# Swapping side chains on a nanobody against a Mesoplasma DUF1904 protein

The target was a DUF1904 family protein from an unclassified Mesoplasma, possibly a single domain of it: MPNIRIKGANKALVQSYATKISELSGLLNCSEDKIFIIDEGLETIYADAKVKNPVYVVVEWKQRRDQEQLMSQHLTQHFKDYSSSVRVTFRDFDNQWYINGIKS

The starting binder was a nanobody of 116 residues: EVQLVESGGGQVETGGSLRLSCQASGSTFSDLTMAWFRQRPGKEREFVATIRWDNNITTYGSSVKGRFTISRDNAKSTVYLQMNSLKPEDTAVYYCYALSSYLLSWGQGTQVTVSS

Backbone model:
């Protein structure tokens, strides 16, 4: 159930990342309908002058420590031509996930 | 960039076996997570198997688990898919896939046809 929250990229780049949900679901071994790509907007992220177009990503999921490296690589590759710094962090959600009122 | 070339496809009878190969060139293979996807007639591309670069952990799609085995030979820059107990529903174009922090690449595909 990955929620992938993306800040610092324009709408077209985030939309193009969403076209990769099918391959990502396979690599993560999860259903496609369980992956949300959340466009949190093209916000100003201030960084050192050498950092171009920083992108900040928070991945919210039920703990998948063995897949953190893979998820980070997949995100980084997508944004590499736009950003010199794709920062990915993870929030592990335990048994508190409800979908349409039903505990998942 | 990396170029991925699949081989080993062909026609086989139900219950038979095939081994697909994918040779990578143009990048450091040991840095790549490798995978196989397939596209069955009239269907969208679907995941088959993956093998991680960093720990060789393998993952399989539910429809192929127990019948297919992914492996890699870093010295030959090659990933393999051993397909056993083939069924007509395994008929598809099989695609090699490579991923790292700096590239994502698809092969051109190799046809596998499983006859009744």
């Amino acid at each position: 159930m990955p929620n992938i929250r993306i800040k610092g990229a324009n709408k077209a780049l985030v939309q193009s990342y969403a076209t990769k949900i099918s391959e990502l679901s396979g690599l993560l071994n999860c259903s496609e309908d369980k992956i949300f790509i959340i466009d949190e907007g093209l916000e100003t992220i201030y960084a050192d002058a050498k950092v171009k177009n920083p992108v900040y990503v928070v991945v919210e999921w039920k703990q998948r420590r063995d897949q953190e490296q893979l998820m980070s690589q997949h995100l980084t590759q997508h944004f590499k031509d736009y950003s010199s710094s794709v920062r990915v962090t993870f929030r592990d959600f335990d048994n508190q996930w409800y979908i349409n009122g039903i505990k998942s | 960039e990396v170029q991925l070339v699949e081989s080993g496809g062909g026609q086989v009878e139900t219950g038979g076996s095939l081994r697909l190969s994918c040779q990578a060139s143009g990048s450091t293979f040991s840095d790549l997570t490798m995978a196989w996807f397939r596209q069955r007639p009239g269907k969208e591309r679907e995941f088959v198997a993956t093998i991680r670069w960093d720990n060789n952990i393998t993952t399989y799609g539910s429809s192929v688990k127990g019948r297919f085995t992914i492996s890699r030979d870093n010295a030959k820059s090659t990933v393999y898919l051993q397909m056993n107990s083939l069924k007509p529903e395994d008929t598809a174009v099989y695609y090699c896939y490579a991923l790292s922090s700096y590239l994502l690449s698809w092969g051109q595909g190799t046809q596998v046809t499983v006859s009744s």

The site was mostly helical, with the target's Glu23, Gly26 and Leu27 on one side and a glutamine-rich stretch from Asp66 to Lys80 on the other. The binder's framework residues Phe37 and Phe47 lay against the first patch, and its CDR loops reached the second. Numbering runs sequentially along each chain and follows no antibody scheme.

All structures and effects on binding described here were predicted by computer, not measured in a laboratory. Each round applied one or two swaps to the running best and was compared with it.

## Round 1: histidine in place of Leu104

Histidine in place of the binder's Leu104 sharply reduced predicted binding, and the starting design remained the running best. This CDR3 leucine had rested against the target's Gln77. The variant could not be placed reliably, so its contacts were unknown, but a flat, polar ring may have been a poor substitute for a branched hydrocarbon.

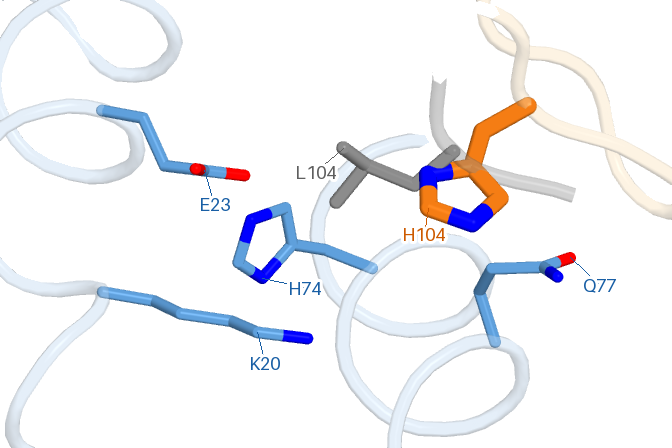
Histidine in place of Leu104 near the target's Lys20, Glu23, His74 and Gln77, with the old side chain gray, the new one orange and target residues blue. In every panel, a dashed line is a polar contact in that particular model; the discussion ignores those that don't recur across predictions.

## Round 2: tyrosine in place of Ile57, histidine in place of Leu104

Tyrosine in place of the binder's Ile57, together with histidine in place of Leu104, was strongly disfavored by the calculation and was dropped. Ile57, in CDR2, had made no consistent contact with the target, and the variant's position was uncertain. Since the histidine alone had caused a large loss, this round said little about the tyrosine.

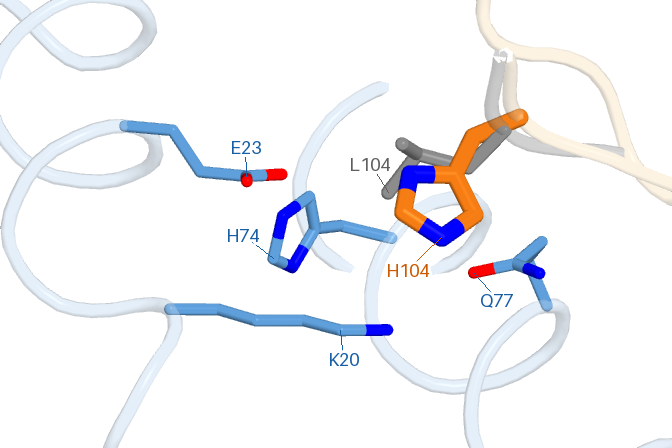
Histidine in place of Leu104, overlaid on the earlier pose, with the target's Lys20, Glu23, His74 and Gln77.

## Round 3: phenylalanine in place of Leu104

With phenylalanine in place of Leu104, predicted binding was greatly reduced, and the leucine stayed. No trustworthy model showed what became of the contact with the target's Gln77. Phenylalanine is hydrophobic like leucine, so the result suggested that shape mattered here as well as polarity.

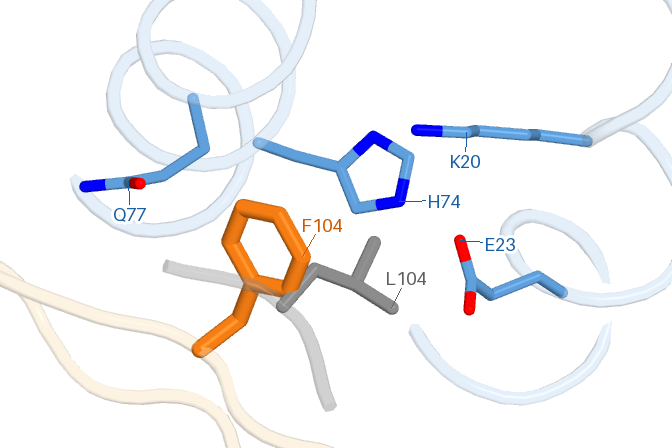
Phenylalanine in place of Leu104, with the target's Lys20, Glu23, His74 and Gln77.

## Round 4: phenylalanine in place of Ser100

The calculation strongly disfavored phenylalanine in place of the binder's Ser100, and the swap was discarded. This CDR3 serine had only grazed the target's Gln73 and Gln77. The variant had no dependable pose, though one possibility was that a rigid ring could not be accommodated beside the helix.

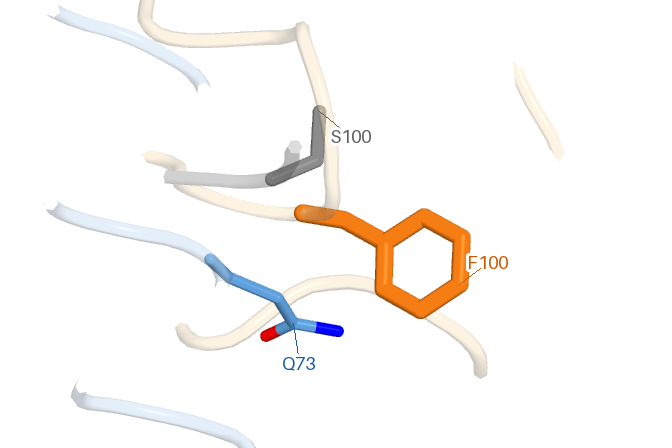
Phenylalanine in place of Ser100, with the target's Gln73.

## Round 5: glycine in place of Ser100 and Ser101

Glycine in place of both Ser100 and Ser101 reduced predicted binding, and both serines were retained. The binder's Ser101 had lain against the target's Thr76 and formed a backbone-to-backbone hydrogen bond with Gln77. The variant's placement was unclear. Glycine can still make backbone bonds, but two in a row may have loosened the loop; neither swap could be blamed separately.

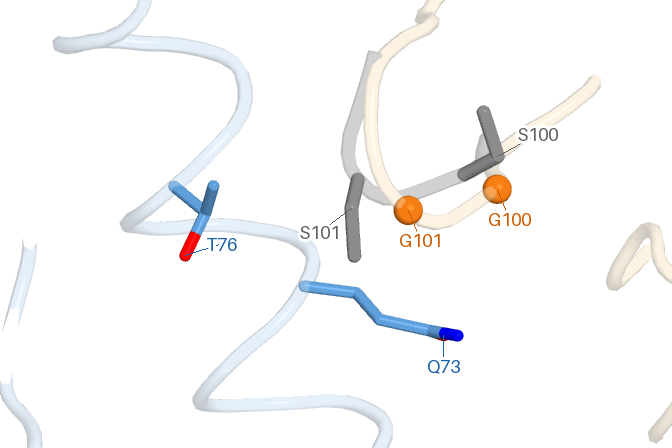
Glycine in place of Ser100 and Ser101, with the target's Gln73 and Thr76.

## Round 6: threonine in place of Asp54, phenylalanine in place of Leu104

Pairing threonine in place of the binder's Asp54 with phenylalanine in place of Leu104 greatly reduced predicted binding, so neither was kept. Asp54, in CDR2, had just brushed the target's Gln69, and the new complex could not be modelled with confidence. The phenylalanine had been costly alone and could have accounted for the loss.

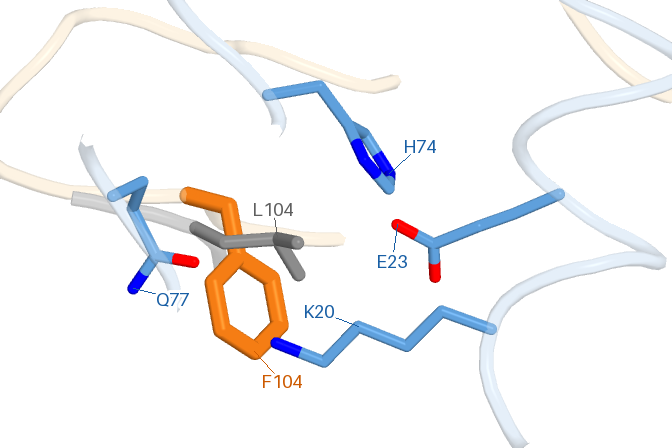
Phenylalanine in place of Leu104, with the target's Lys20, Glu23, His74 and Gln77.

## Round 7: glutamine in place of Tyr102

Glutamine in place of the binder's Tyr102 left predicted binding essentially unchanged and was not adopted. Both side chains in this CDR3 position only skimmed the target's Gln77 and Lys80. The binder's Leu99 gained contact with the target's Gln73, and its Ser101 and Leu103 gained backbone hydrogen bonds to Gln77, yet these additions brought no clear advantage.

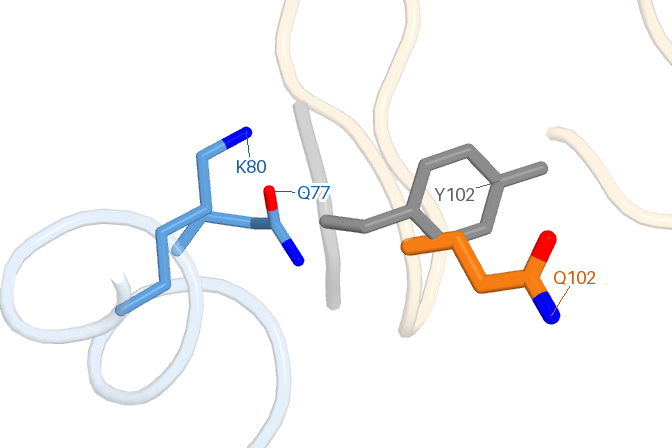
Glutamine in place of Tyr102, with the target's Gln77 and Lys80.

## Round 8: glutamine in place of Arg52

Glutamine in place of the binder's Arg52 improved predicted binding, and this variant became the running best. Like the arginine, the CDR2 glutamine hydrogen-bonded to the backbone of the target's Asp66 and leaned on Leu70.

The differences lay nearby. The binder's Thr33 exchanged its contact with the target's Leu70 for a hydrogen bond to Gln73, the binder's Asp54 bonded to the target's Gln69, and the binder's Ile57 settled against the target's Asp66. A shorter, neutral side chain may have let the neighboring residues sit more closely while doing the same job.

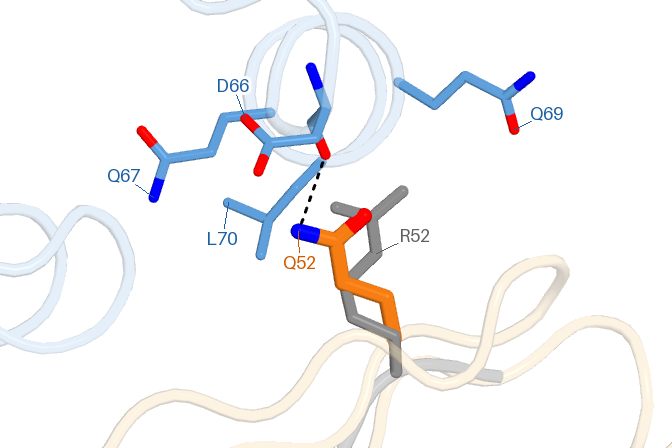
Glutamine in place of Arg52, with the target's Asp66, Gln67, Gln69 and Leu70.

## Round 9: histidine in place of Leu104

On the new running best, histidine in place of Leu104 was strongly disfavored by the calculation and was rejected. This time the model showed the histidine keeping the contact with the target's Gln77 and adding a hydrogen bond to Glu23. Those contacts did not explain the loss, and an extra hydrogen bond was evidently no guarantee of a better design.

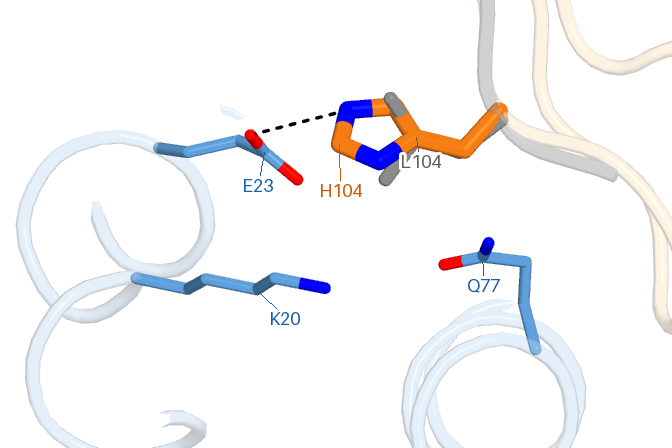
Histidine in place of Leu104, with the target's Lys20, Glu23 and Gln77.

## Round 10: threonine in place of Ser100

Predicted binding was reduced by threonine in place of the binder's Ser100, and the serine stayed. Both residues made only glancing contact with the target's Gln73 and Gln77, so the contacts offered no explanation. Threonine branches next to the backbone, which might have restricted the loop's shape.

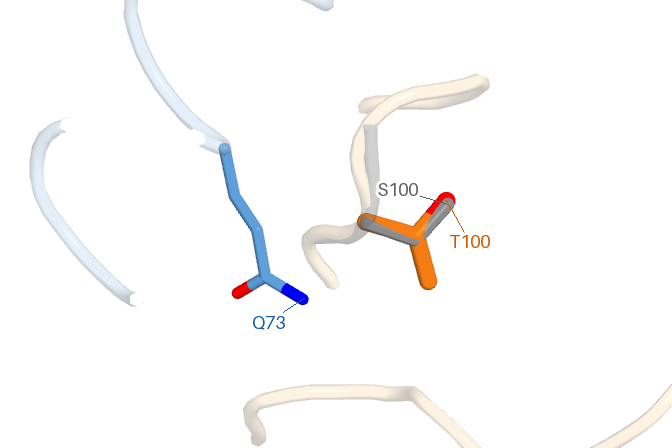
Threonine in place of Ser100, with the target's Gln73.

## Round 11: glycine in place of Trp53

The calculation favored glycine in place of the binder's Trp53, and the swap joined Gln52 in the running best. The CDR2 tryptophan had pressed against the target's Gln69 and hydrogen-bonded to it, whereas glycine hardly reached it. The binder's Asp54 also lost its bond to Gln69.

Contacts alone could not account for the gain. Perhaps the bulky ring had been awkward beside this polar surface, or glycine allowed CDR2 to turn more comfortably.

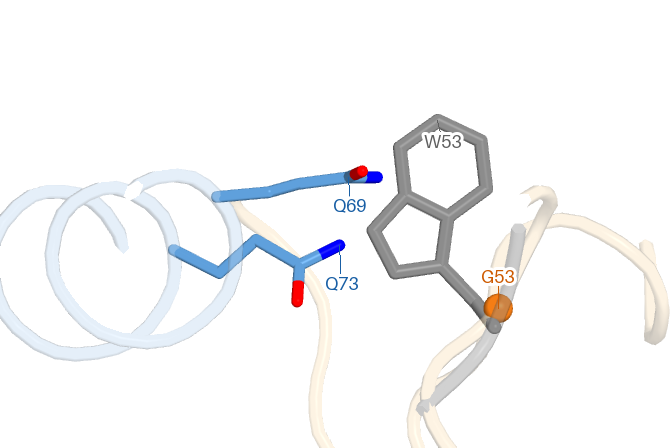
Glycine in place of Trp53, with the target's Gln69 and Gln73.

## Round 12: glutamine in place of Ser100

With glutamine in place of Ser100, predicted binding stayed about level, and the running best stood. The new side chain and the binder's Ser101 both settled against the target's Gln73, and the binder's Thr33 regained contact with the target's Leu70. In exchange, Gln73 lost its hydrogen bonds to the binder's Thr33 and Asp31 backbone, and its contact with Leu99.

Size alone therefore did not govern position 100. A flexible side chain seemed acceptable where a ring or a branch near the backbone was not.

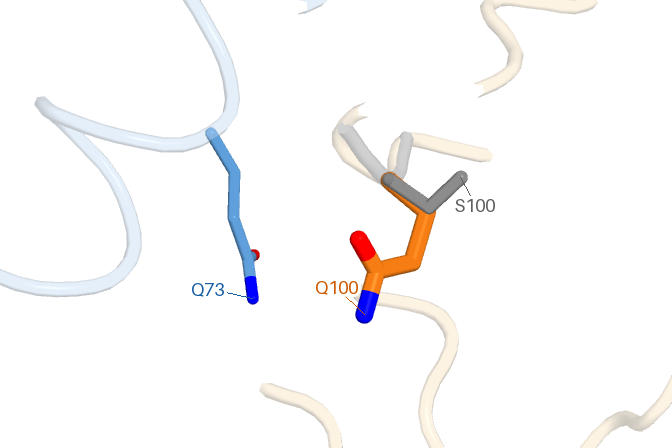
Glutamine in place of Ser100, with the target's Gln73.

## Round 13: threonine in place of Asp54

Threonine in place of the binder's Asp54, now tested alone, made little difference to predicted binding and was not carried forward. Either residue merely brushed the target's Gln69. The negative charge appeared dispensable, which also pointed toward the phenylalanine as the problem in round 6.

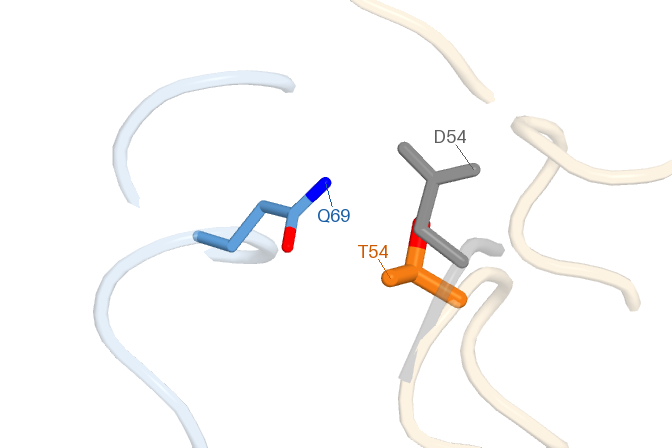
Threonine in place of Asp54, with the target's Gln69.

## Round 14: serine in place of Asp54

The calculation had no clear preference for serine in place of Asp54, so the aspartate remained. Serine turned a faint contact with the target's Gln69 into a hydrogen bond, while the backbone of the binder's Asp31 lost its bond to the target's Gln73. The two changes may have offset each other.

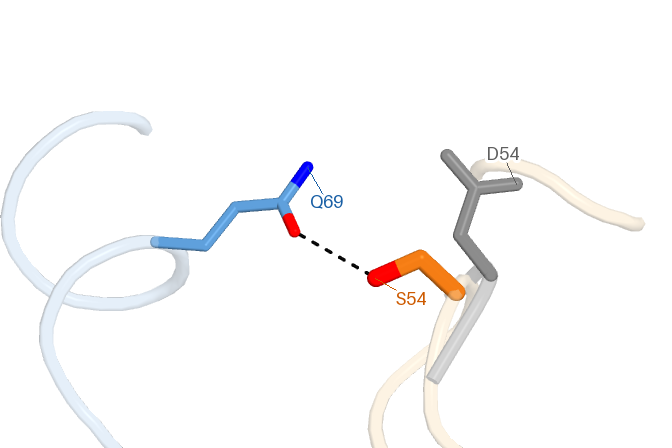
Serine in place of Asp54, with the target's Gln69.

## Round 15: threonine in place of Asn55, arginine in place of Tyr97

Threonine in place of the binder's Asn55, combined with arginine in place of Tyr97, sharply reduced predicted binding, and both were discarded. Asn55, in CDR2, had hydrogen-bonded to the target's Gln69. Tyr97, in CDR3, had lain across the target's Glu23 and Leu27 while hydrogen-bonding to Glu23.

The variant yielded no reliable pose. Arginine could in principle pair with a glutamate, but it might have covered Leu27 less well than an aromatic ring. Neither swap was tested alone, so the cause remained open.

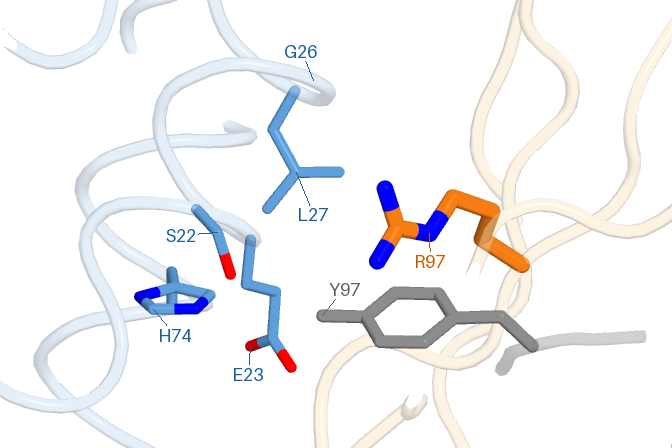
Arginine in place of Tyr97, with the target's Ser22, Glu23, Gly26, Leu27 and His74.

## Round 16: proline in place of Leu104

Proline in place of the binder's Leu104 was heavily disfavored by the calculation and was set aside. It scarcely reached the target's Gln77, and the binder's Ser101 lost its backbone-to-backbone bond to that residue. New contacts did not compensate: the binder's Leu99 met the target's Leu70, and the backbone of its Ser100 bonded to Gln77. Taken with histidine and phenylalanine, proline suggested that leucine's particular shape helped to seat CDR3.

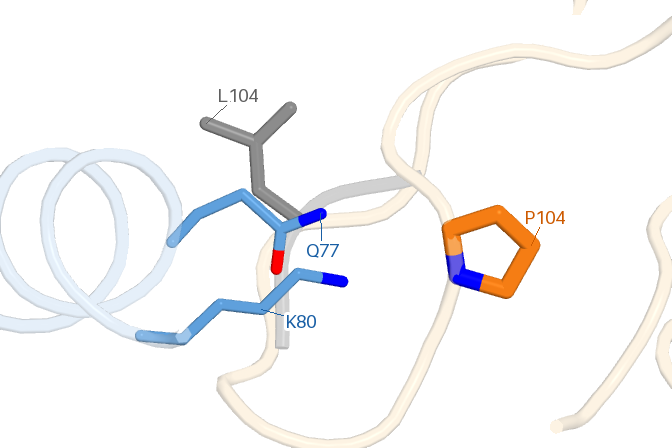
Proline in place of Leu104, with the old binder overlaid on the new pose and the target's Gln77 and Lys80.

## Round 17: valine in place of Thr33, tyrosine in place of Ile57

Predicted binding was improved by valine in place of the binder's Thr33 together with tyrosine in place of Ile57, and both entered the running best. In CDR1, threonine's hydrogen bond to the target's Gln73 gave way to valine's hydrophobic contact with Leu70. In CDR2, tyrosine covered the target's Asp66, as isoleucine had, and extended to Gln67.

The binder's Asp54 also settled against the target's Gln69, and its Asn55 bonded to the backbone of Asp66, while its Leu99 lost contact with Gln73. Valine's nonpolar match to Leu70 and tyrosine's broader surface were both plausible contributors, but their effects could not be separated.

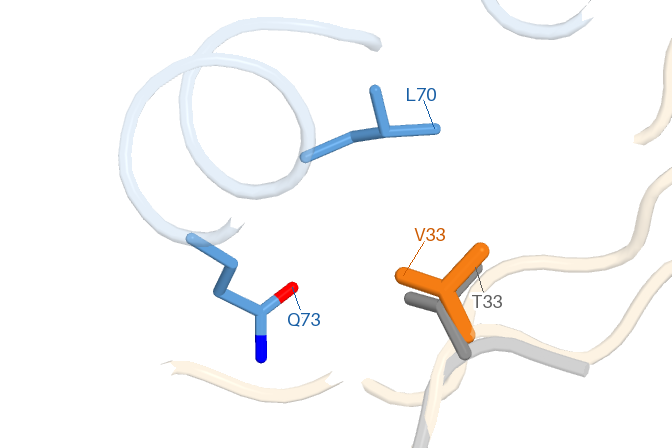
Valine in place of Thr33, with the target's Leu70 and Gln73.

## Round 18: histidine in place of Tyr57, proline in place of Leu99

Histidine in place of the binder's Tyr57 and proline in place of Leu99 together greatly reduced predicted binding, and neither was kept. Tyr57 had covered the target's Asp66 and Gln67, and Leu99, in CDR3, had rested on the target's His74 and Gln77. The variant could not be positioned with confidence. A smaller ring at 57, a constrained backbone at 99, or both could have been responsible.

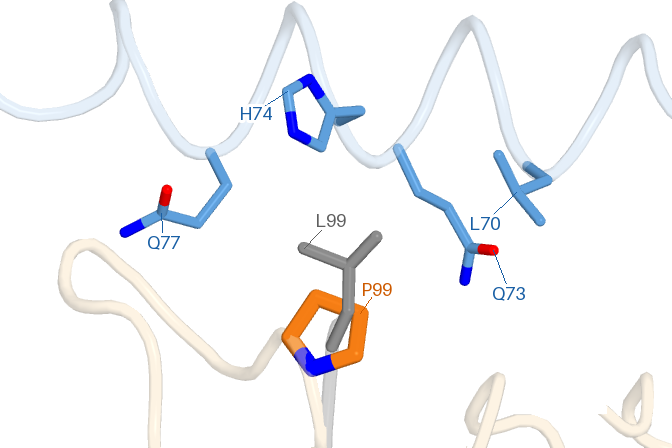
Proline in place of Leu99, overlaid on the earlier pose, with the target's Leu70, Gln73, His74 and Gln77.

## Round 19: leucine in place of Tyr102

Leucine in place of the binder's Tyr102 left predicted binding virtually unchanged, and the tyrosine was retained. Like tyrosine and glutamine, leucine only grazed the target's Gln77 and Lys80. Aromatic, polar and aliphatic side chains had all fared alike, as might be expected at the rim of an interface.

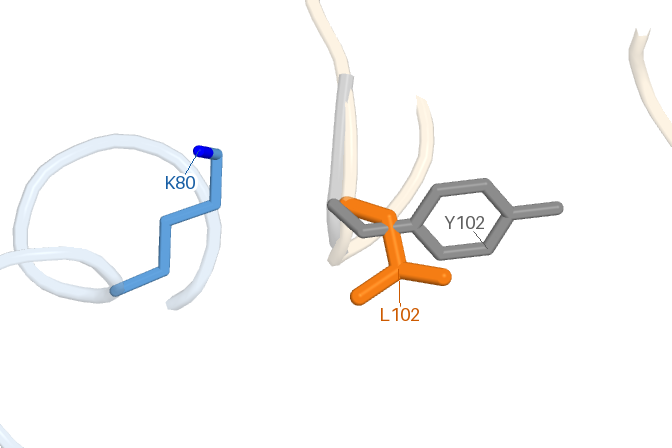
Leucine in place of Tyr102, with the target's Lys80.

## The final design and what the target wants

The best design overall came from round 17 and carried Val33, Gln52, Gly53 and Tyr57: EVQLVESGGGQVETGGSLRLSCQASGSTFSDLVMAWFRQRPGKEREFVATIQGDNNYTTYGSSVKGRFTISRDNAKSTVYLQMNSLKPEDTAVYYCYALSSYLLSWGQGTQVTVSS

Its predicted binding was greatly improved over the start, and its interface was modelled with confidence.

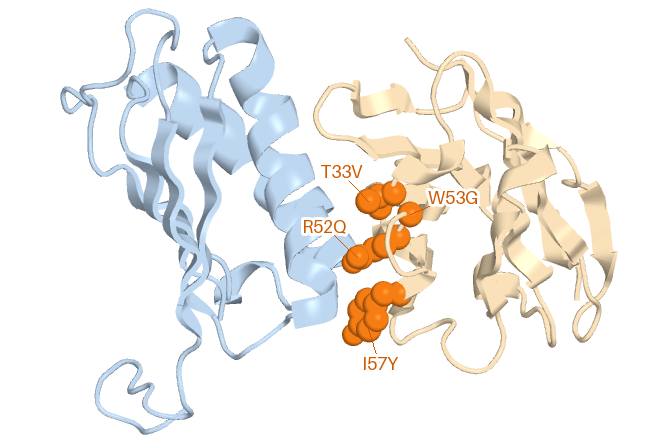
The whole final complex, with the target pale blue, the binder pale orange and the side chains that differ from the start as orange spheres.

The predictions favor a binder that covers the target's Glu23, Gly26 and Leu27 with aromatic side chains. The binder's Phe37, Phe47 and Tyr97 did this, with the tyrosine also hydrogen-bonding to Glu23, although none was varied alone. Along the target's His74, Thr76 and Gln77, they favor keeping the original CDR3, with Leu99, the backbone bond from Ser101 and especially Leu104.

Around the target's Asp66 to Leu70, the predictions favor glutamine over arginine at binder position 52, still bonded to the Asp66 backbone, and glycine over tryptophan at 53. They also favor the pairing of a small hydrophobic residue at 33, against the target's Leu70, with tyrosine at 57, against its Asp66 and Gln67. Binder positions 54 and 102 tolerated each substitute tested alone.

The swaps to avoid, by these calculations, are histidine, phenylalanine or proline at 104, phenylalanine or threonine at 100, and paired glycines at 100 and 101. The combinations of Thr55 with Arg97 and His57 with Pro99 were also disfavored. Overall, the predictions favor preserving CDR3 and refining the fit of CDR1 and CDR2, without assuming that more contacts will mean tighter binding.